Engineer: The target is an XRE family transcriptional regulator from Comamonadaceae, and the site is a largely hydrophobic helical surface with its adjoining loops. The binder is a nanobody, numbered sequentially.

Target: MSTASLIEEAAKKAGSLRKLGLMLEIPAGNLTQMKQGKRHCNARTRARLAEIAGQDPTRAILEAFSEDLDDQDEIQKGAKQMLQAMLDAFPNRS

Starting nanobody: QVQLQESGGGLVQPGGSLRLSCIASGRTSSIDVYGWFRQVPGKERTFVSGILVIVGSTYYVNSVKGRFTISRDRAKNTVYLQMNSLKPEDTAVYYCAALDVAAGAFYWGQGTQVTVSS

Predicted starting complex, target first:
């Protein structure tokens, strides 16, 4: 699930983006920037968003790690292989 | 800035057991994932098992599930791979690996040979 979709789902569960921001102690403007791809959403925050949205927070951590490595050079191919193998332990929904 | 040292490999009969150890030293507090890989001559290293540090959850490829157990001793900075019911197809050099996502750094040990033979 993308960061934008995850924030939207969590905001629905919280009642609004403003209420979500209060729960997370993150300004609503920062959450908007994360949805837009203008601000980094770290693995801890992604796990908290997943928990509020009713998603698996451990899967969210692994997805965040995998995304953080996507822009790295090929010296990290083993790392991506490892994270993908760990993510394969979770149900896929395409 | 992280060094990994494997030990515990050796020769064992089919059905036997070995415990591999990986001692991590250096700036280990930032490591997010530890893992075990194995390599057979002429092939690439392949993932065997991993542990997500912050949660403690463990992961295995299907061919080793139920036989291998990864664990970590935080006090000793050591990761283990308990290998039971060993088969000849488990014969490989086993590598410990560590991932620091924020630094974009992936570390390897030097490997330890495991040979399963009649």
């Amino acid at each position: 699930m993308s960061t934008a979709s995850l924030i939207e789902e969590a905001a629905k569960k919280a009642g609004s983006l403003r209420k979500l921001g209060l729960m997370l102690e993150i300004p609503a403007g920062n959450l908007t920037q994360m949805k837009q791809g203008k601000r980094h959403c770290n693995a801890r925050t992604r796990a908290r968003l997943a928990e509020i949205a009713g998603q698996d927070p451990t899967r969210a951590i692994l997805e965040a790690f995998s995304e953080d490595l996507d822009d790295q050079d090929e010296i990290q191919k083993g790392a991506k292989q490892m994270l993908q193998a760990m993510l394969d332990a979770f149900p896929n929904r395409s | 800035q992280v060094q990994l040292q494997e030990s515990g490999g050796g020769l064992v009969q089919p059905g036997g057991s070995l415990r591999l150890s990986c001692i991590a030293s250096g700036r280990t507090s930032s490591i997010d994932v530890y893992g075990w890989f194995r390599q057979v001559p002429g092939k690439e290293r392949t993932f065997v098992s991993g542990i997500l540090v912050i949660v403690g959850s463990t992961y295995y490829v299907n061919s080793v599930k139920g036989r291998f157990t990864i664990s970590r001793d935080r006090a000793k900075n050591t990761v283990y791979l308990q290998m039971n019911s060993l088969k000849p197809e488990d014969t490989a050099v086993y590598y410990c690996a560590a991932l620091d996502v924020a630094a974009g750094a992936f570390y390897w040990g030097q490997g330890t040979q495991v040979t399963v033979s009649s």

Analyst: Every structure and outcome we discuss is computed rather than measured.

Engineer: What does L52I/V55D do to the starting nanobody?

Analyst: In CDR2, Leu52 rests on target Ile61, Leu62 and Phe65, while Val55 grazes target Thr58 and Ile61. The design ranks lower. Ile52 adds target Met86 and Asp55 hydrogen-bonds to Thr58, so the contacts don't explain the loss.

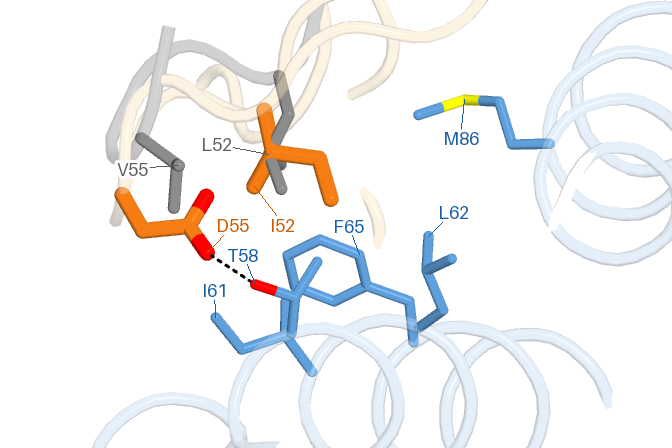
L52I/V55D (old side chains gray, new orange) beside target Thr58, Ile61 and Met86 (blue). These views use one predicted model apiece and draw its polar contacts as dashes; the discussion ignores those that don't recur across predictions.

Engineer: And L99G/A105M, in CDR3?

Analyst: Leu99 touches target Leu69, Ala79, Met82 and Leu83; Ala105 skims target Gln76. Predicted affinity falls sharply. No reliable pose emerges, though glycine plausibly leaves a hydrophobic gap.

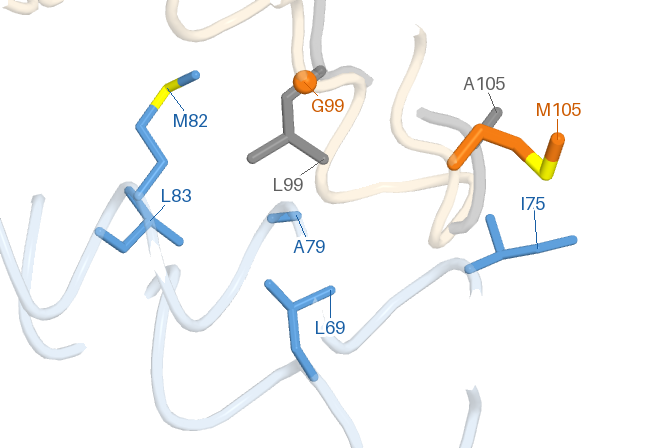
L99G/A105M with target Leu69, Ala79, Met82 and Leu83.

Engineer: What about Y59I/F106I?

Analyst: CDR2's Tyr59 covers target Leu62, Met86, Ala89 and Phe90; CDR3's Phe106 covers target Gly78, Ala79 and Met82. This design outperforms in silico and becomes the baseline. Ile59 retains only Met86, while Ile106 keeps its partners and adds a backbone hydrogen bond to target Gln76. That bond may help, but neither mutation is isolated.

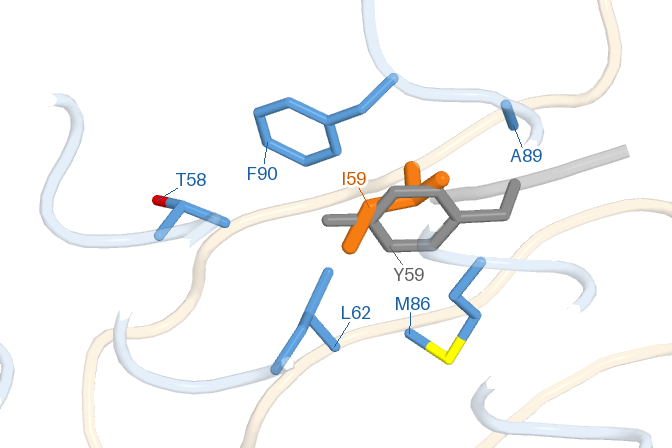
Y59I with target Leu62, Met86 and Phe90.

Engineer: How does D32G/L99M fare?

Analyst: CDR1's Asp32 meets target Phe65, and Leu99 now meets target Ala79 and Leu83. The pair is predicted to impair binding. Met99 adds target Met82, but Gly32 has no lasting contact and may loosen its loop.

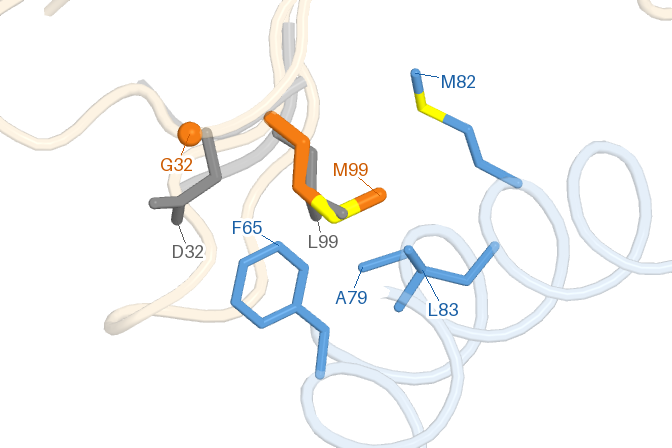
D32G/L99M with target Phe65, Met82 and Leu83.

Engineer: And D32N/L52P?

Analyst: Asp32 lies against target Phe65, Leu52 against target Ile61 and Leu62. This ranks far lower. Asn32 keeps its contact, but Pro52 hardly reaches the target, suggesting lost packing or a distorted CDR2.

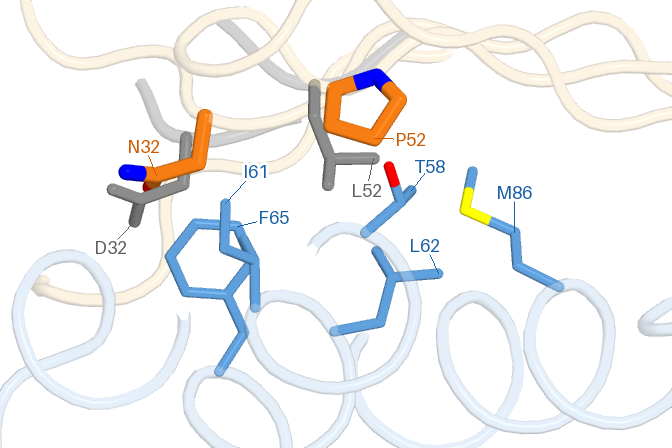
D32N/L52P with target Ile61, Leu62 and Phe65.

Engineer: What happens with I59W/L99D?

Analyst: Ile59 touches target Met86; Leu99 touches target Ala79 and Leu83. The design is expected to be a much weaker binder. Trp59 adds target Thr58, Leu62 and Phe90, but Asp99 puts a charge against target Ala79 and Met82, where shedding its water is probably costly.

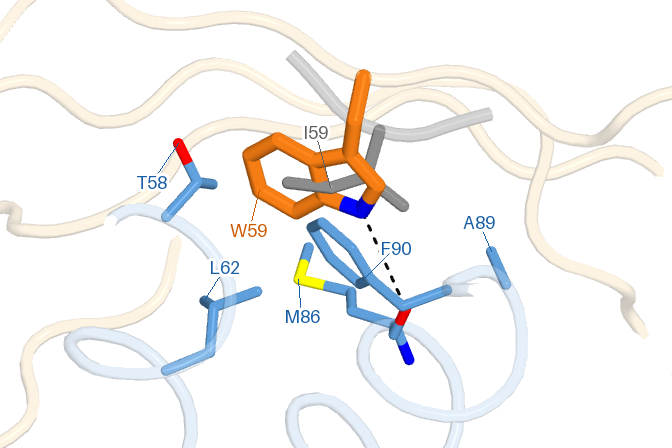
I59W with target Leu62, Met86 and Phe90.

Engineer: And D32S/I54A?

Analyst: Asp32 contacts target Phe65, and CDR2's Ile54 contacts target Arg44 and Ile61. Predicted affinity falls. Ser32 retains Phe65, while Ala54 only brushes target Ala43 and Arg44, probably being too short to pack well.

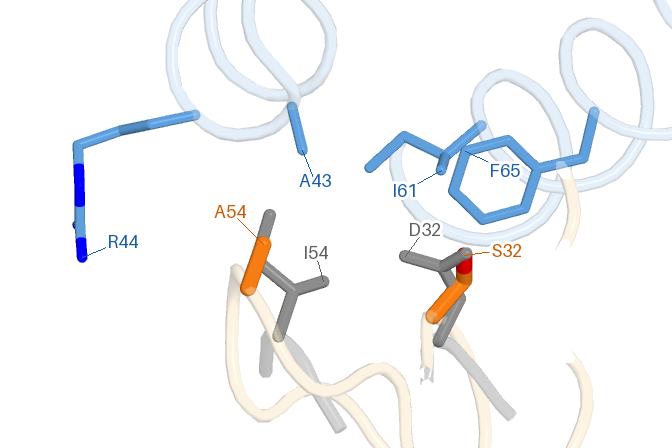
D32S/I54A with target Arg44, Ile61 and Phe65.

Engineer: What does V55D/I59R do?

Analyst: Val55 rests on target Ile61, Ile59 on target Met86. Predicted affinity rises, and both mutations join the baseline. Asp55 makes little contact. Binder Arg59 forms a salt bridge with target Asp56, hydrogen-bonds to the target's Ala89 backbone and lies along its Thr58, Met86, Phe90 and Pro91. These gains plausibly outweigh repulsion from the target's own Arg59, though Asp55 may contribute.

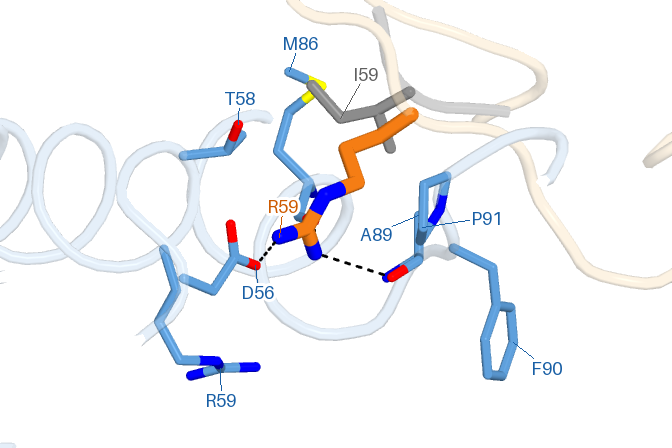
I59R with target Asp56, Arg59, Ala89 and Phe90.

Engineer: How about G50W/A105N?

Analyst: CDR2's Gly50 scarcely reaches target Met86, and Ala105 skims target Gln76. The design underperforms badly in silico. Trp50 meets target Leu62, Met86 and Phe90, and Asn105 grazes target Ile75. The pose shifts and binder Leu52 and Arg59 lose Met86, suggesting crowding.

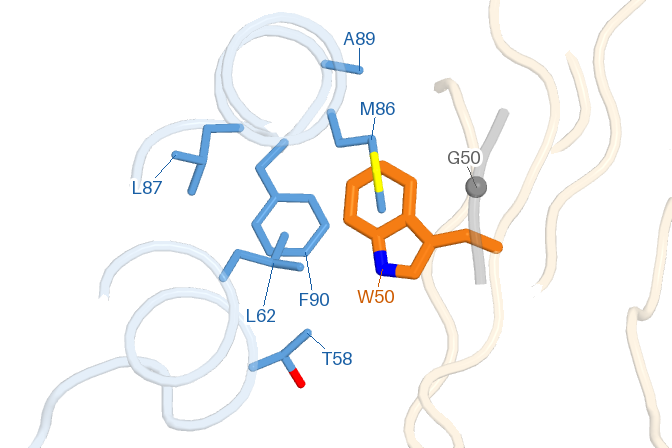
G50W with target Leu62, Met86 and Phe90.

Engineer: And G50L/R59M?

Analyst: Gly50 sits near target Met86, and binder Arg59 pairs with target Asp56. Predicted affinity falls steeply. Leu50 reaches target Leu62 and Met86, while Met59 keeps only target Thr58 and Phe90. Added bulk and the missing salt bridge may both hurt.

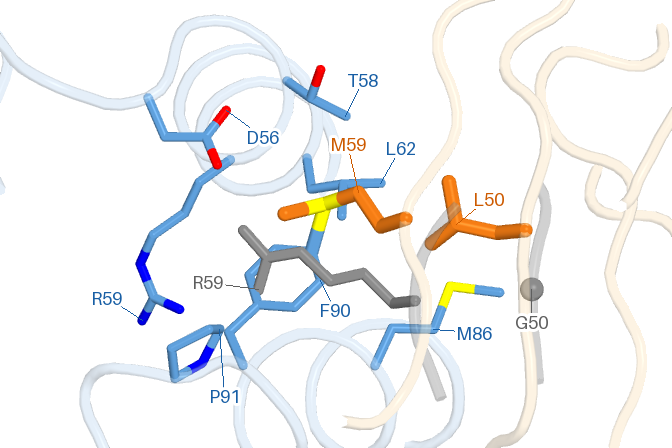
G50L/R59M with target Asp56, Leu62 and Met86.

Engineer: What about A102Q/G104Q, in CDR3?

Analyst: Ala102 brushes target Gln72; Gly104 shares a backbone hydrogen bond with target Gln76. This ranks much lower. Gln102 finds no stable partner. Gln104 adds bonds to the target backbone at Asp68 and Asp70, but binder Ile106 loses its Gln76 bond, so the loop may sit less well.

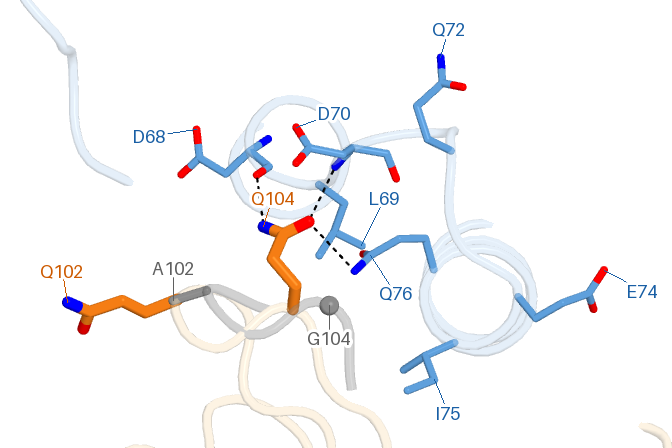
A102Q/G104Q with target Asp68, Asp70 and Gln76.

Engineer: And R59Y/I106F, which restores two starting residues?

Analyst: Binder Arg59 pairs with target Asp56, and Ile106 bonds to target Gln76. The reversal is predicted to impair binding. Both aromatics resume their original packing, but those polar links disappear, which likely explains the decline.

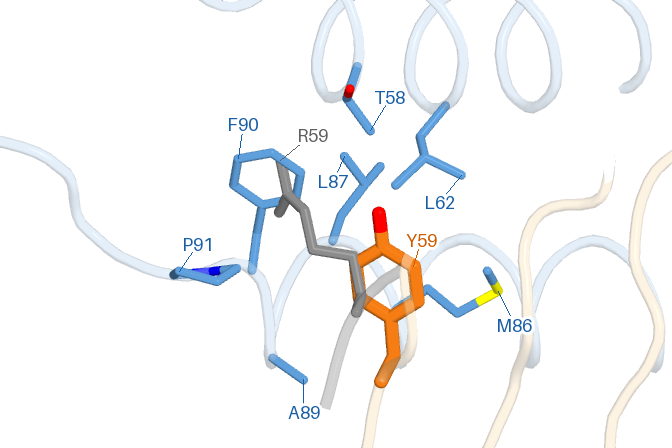
R59Y with target Leu62, Met86 and Phe90.

Engineer: How does V33F/I106H do?

Analyst: CDR1's Val33 touches target Phe65, Met82 and Met86; Ile106 covers target Gly78, Ala79 and Met82. A far weaker binder is expected. Phe33 keeps only Met86, and His106 trades the bond to target Gln76 for one to Ala79. The larger rings may fit poorly, and histidine is polar for this patch.

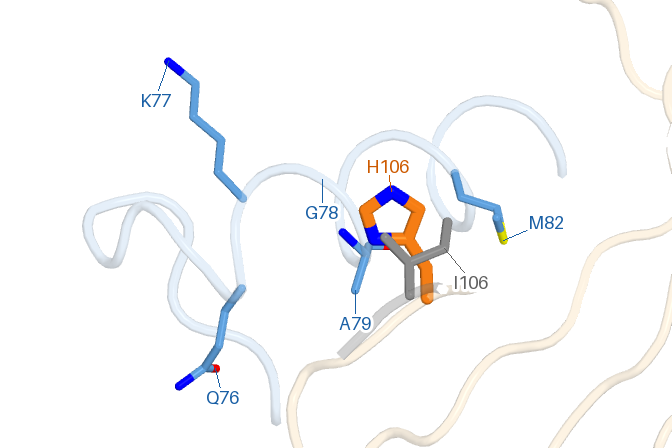
I106H with target Gln76, Ala79 and Met82.

Engineer: And D55Y/G104F?

Analyst: Asp55 grazes target Thr58 and Ile61; Gly104 bonds to target Gln76. Predicted affinity falls markedly. Tyr55 reaches target Glu51 and Pro57, while Phe104 touches target Leu69 and Gln76 without the backbone bond. The loop's shape may depend on glycine.

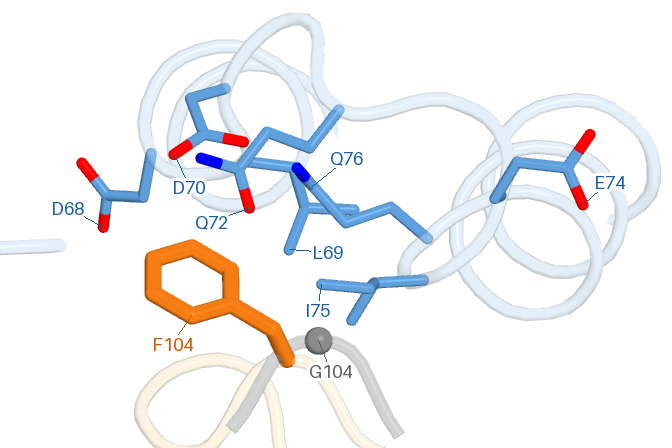
G104F with target Leu69 and Gln76.

Engineer: What of V101Y/I106H?

Analyst: CDR3's Val101 sits against target Phe65, Asp68 and Leu69, and Ile106 against target Gly78, Ala79 and Met82. The design ranks far lower. With no dependable pose, a poor fit of the larger, more polar side chains is only a guess.

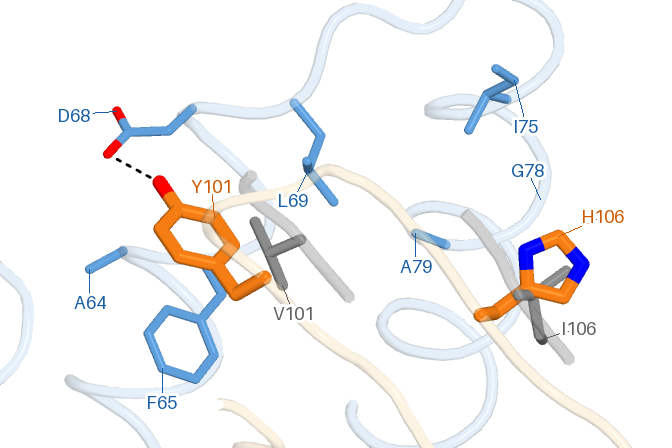
V101Y/I106H with target Phe65, Leu69 and Ala79.

Engineer: And G50D/G104Y?

Analyst: Gly50 borders target Met86, and Gly104 bonds to target Gln76. This is predicted to impair binding severely. The binder's placement is uncertain, but the result fits the idea that these positions have little room.

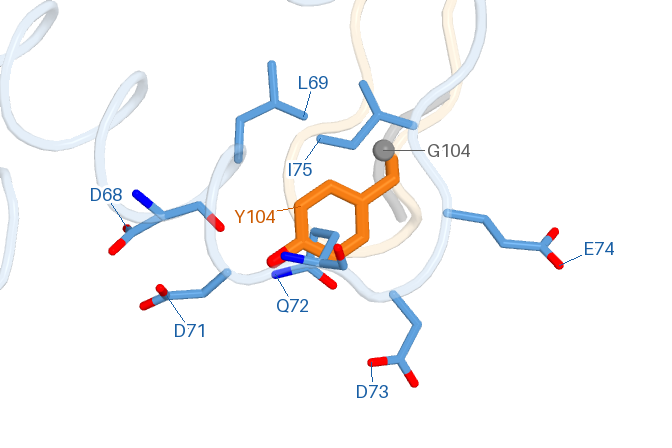
G104Y, laid onto the baseline's pose, with target Asp68, Leu69 and Gln72.

Engineer: What does L52I/I54L do?

Analyst: Leu52 contacts target Ile61, Leu62 and Met86; Ile54 contacts target Arg44 and Ile61. The design ranks higher and becomes the baseline. Ile52 adds target Phe65 and Leu54 adds target Ala43, suggesting a closer hydrophobic fit, although binder Arg59 loses its bond to target Ala89. L52I also appears in a losing pair, so it cannot take sole credit.

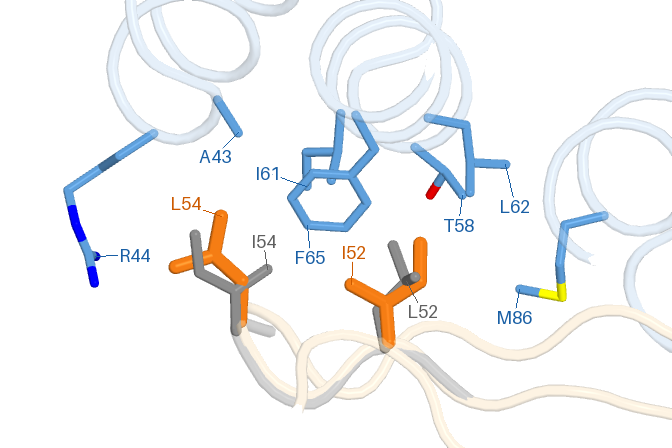
L52I/I54L with target Ala43, Ile61 and Phe65.

Engineer: And R59T/L99E?

Analyst: Binder Arg59 spans target Asp56, Thr58, Met86 and Ala89 through Pro91; Leu99 touches target Ala79 and Leu83. This underperforms greatly in silico. Thr59 keeps only target Phe90, and Glu99 lies among target Ala79, Met82 and Leu83. Losing the salt bridge and burying a charge probably both cost.

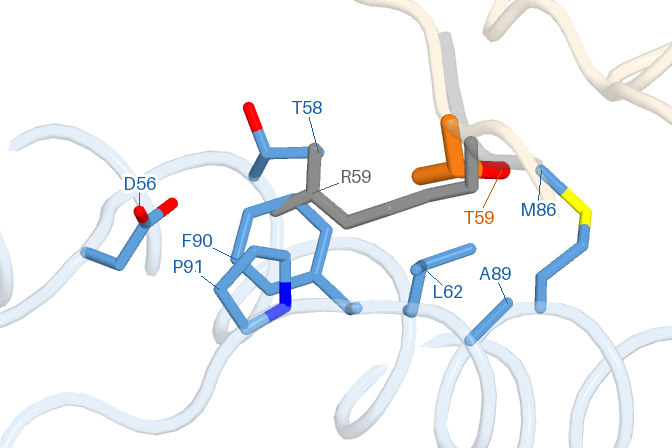
R59T with target Asp56, Met86 and Phe90.

Engineer: Which design is best overall?

Analyst: The one carrying L52I/I54L/V55D/Y59R/F106I. It is expected to be a much stronger binder than the start, and its interface is confidently predicted.

Its sequence: QVQLQESGGGLVQPGGSLRLSCIASGRTSSIDVYGWFRQVPGKERTFVSGIIVLDGSTRYVNSVKGRFTISRDRAKNTVYLQMNSLKPEDTAVYYCAALDVAAGAIYWGQGTQVTVSS

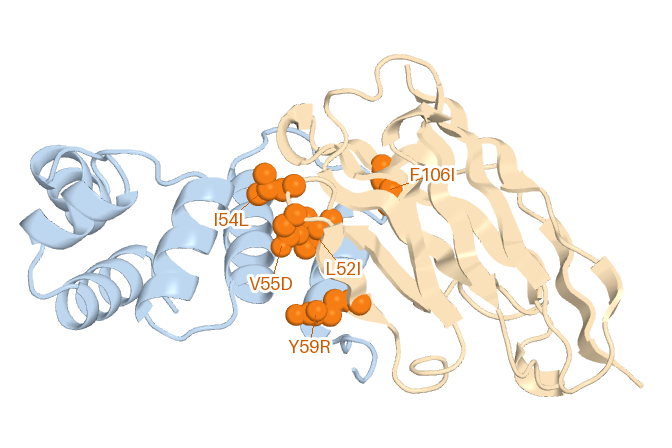
The final complex, with the target pale blue, the binder pale orange and side chains that differ from the start as orange spheres.

Engineer: So what does this target want?

Analyst: The predictions favor medium-sized aliphatic side chains against its helices. Binder Val33, Ile52, Leu54 and Val101 cover the surface around target Ile61, Phe65 and Met86, while binder Leu99 and Ile106 cover target Ala79, Met82 and Leu83, supported by framework Phe37 and Phe47. Polar links secure the edges: binder Arg59 pairs with target Asp56, and the backbones of binder Gly104 and Ile106 bond to target Gln76.

Because the mutations come in pairs, single-position rules remain inferences. Still, the predictions favor keeping glycine at binder positions 50 and 104, and avoiding acidic residues or glycine at 99, proline at 52, a short side chain at 54, and rings at 33, 101 and 106. Extra contacts alone do not assure higher predicted affinity, especially when they displace existing ones.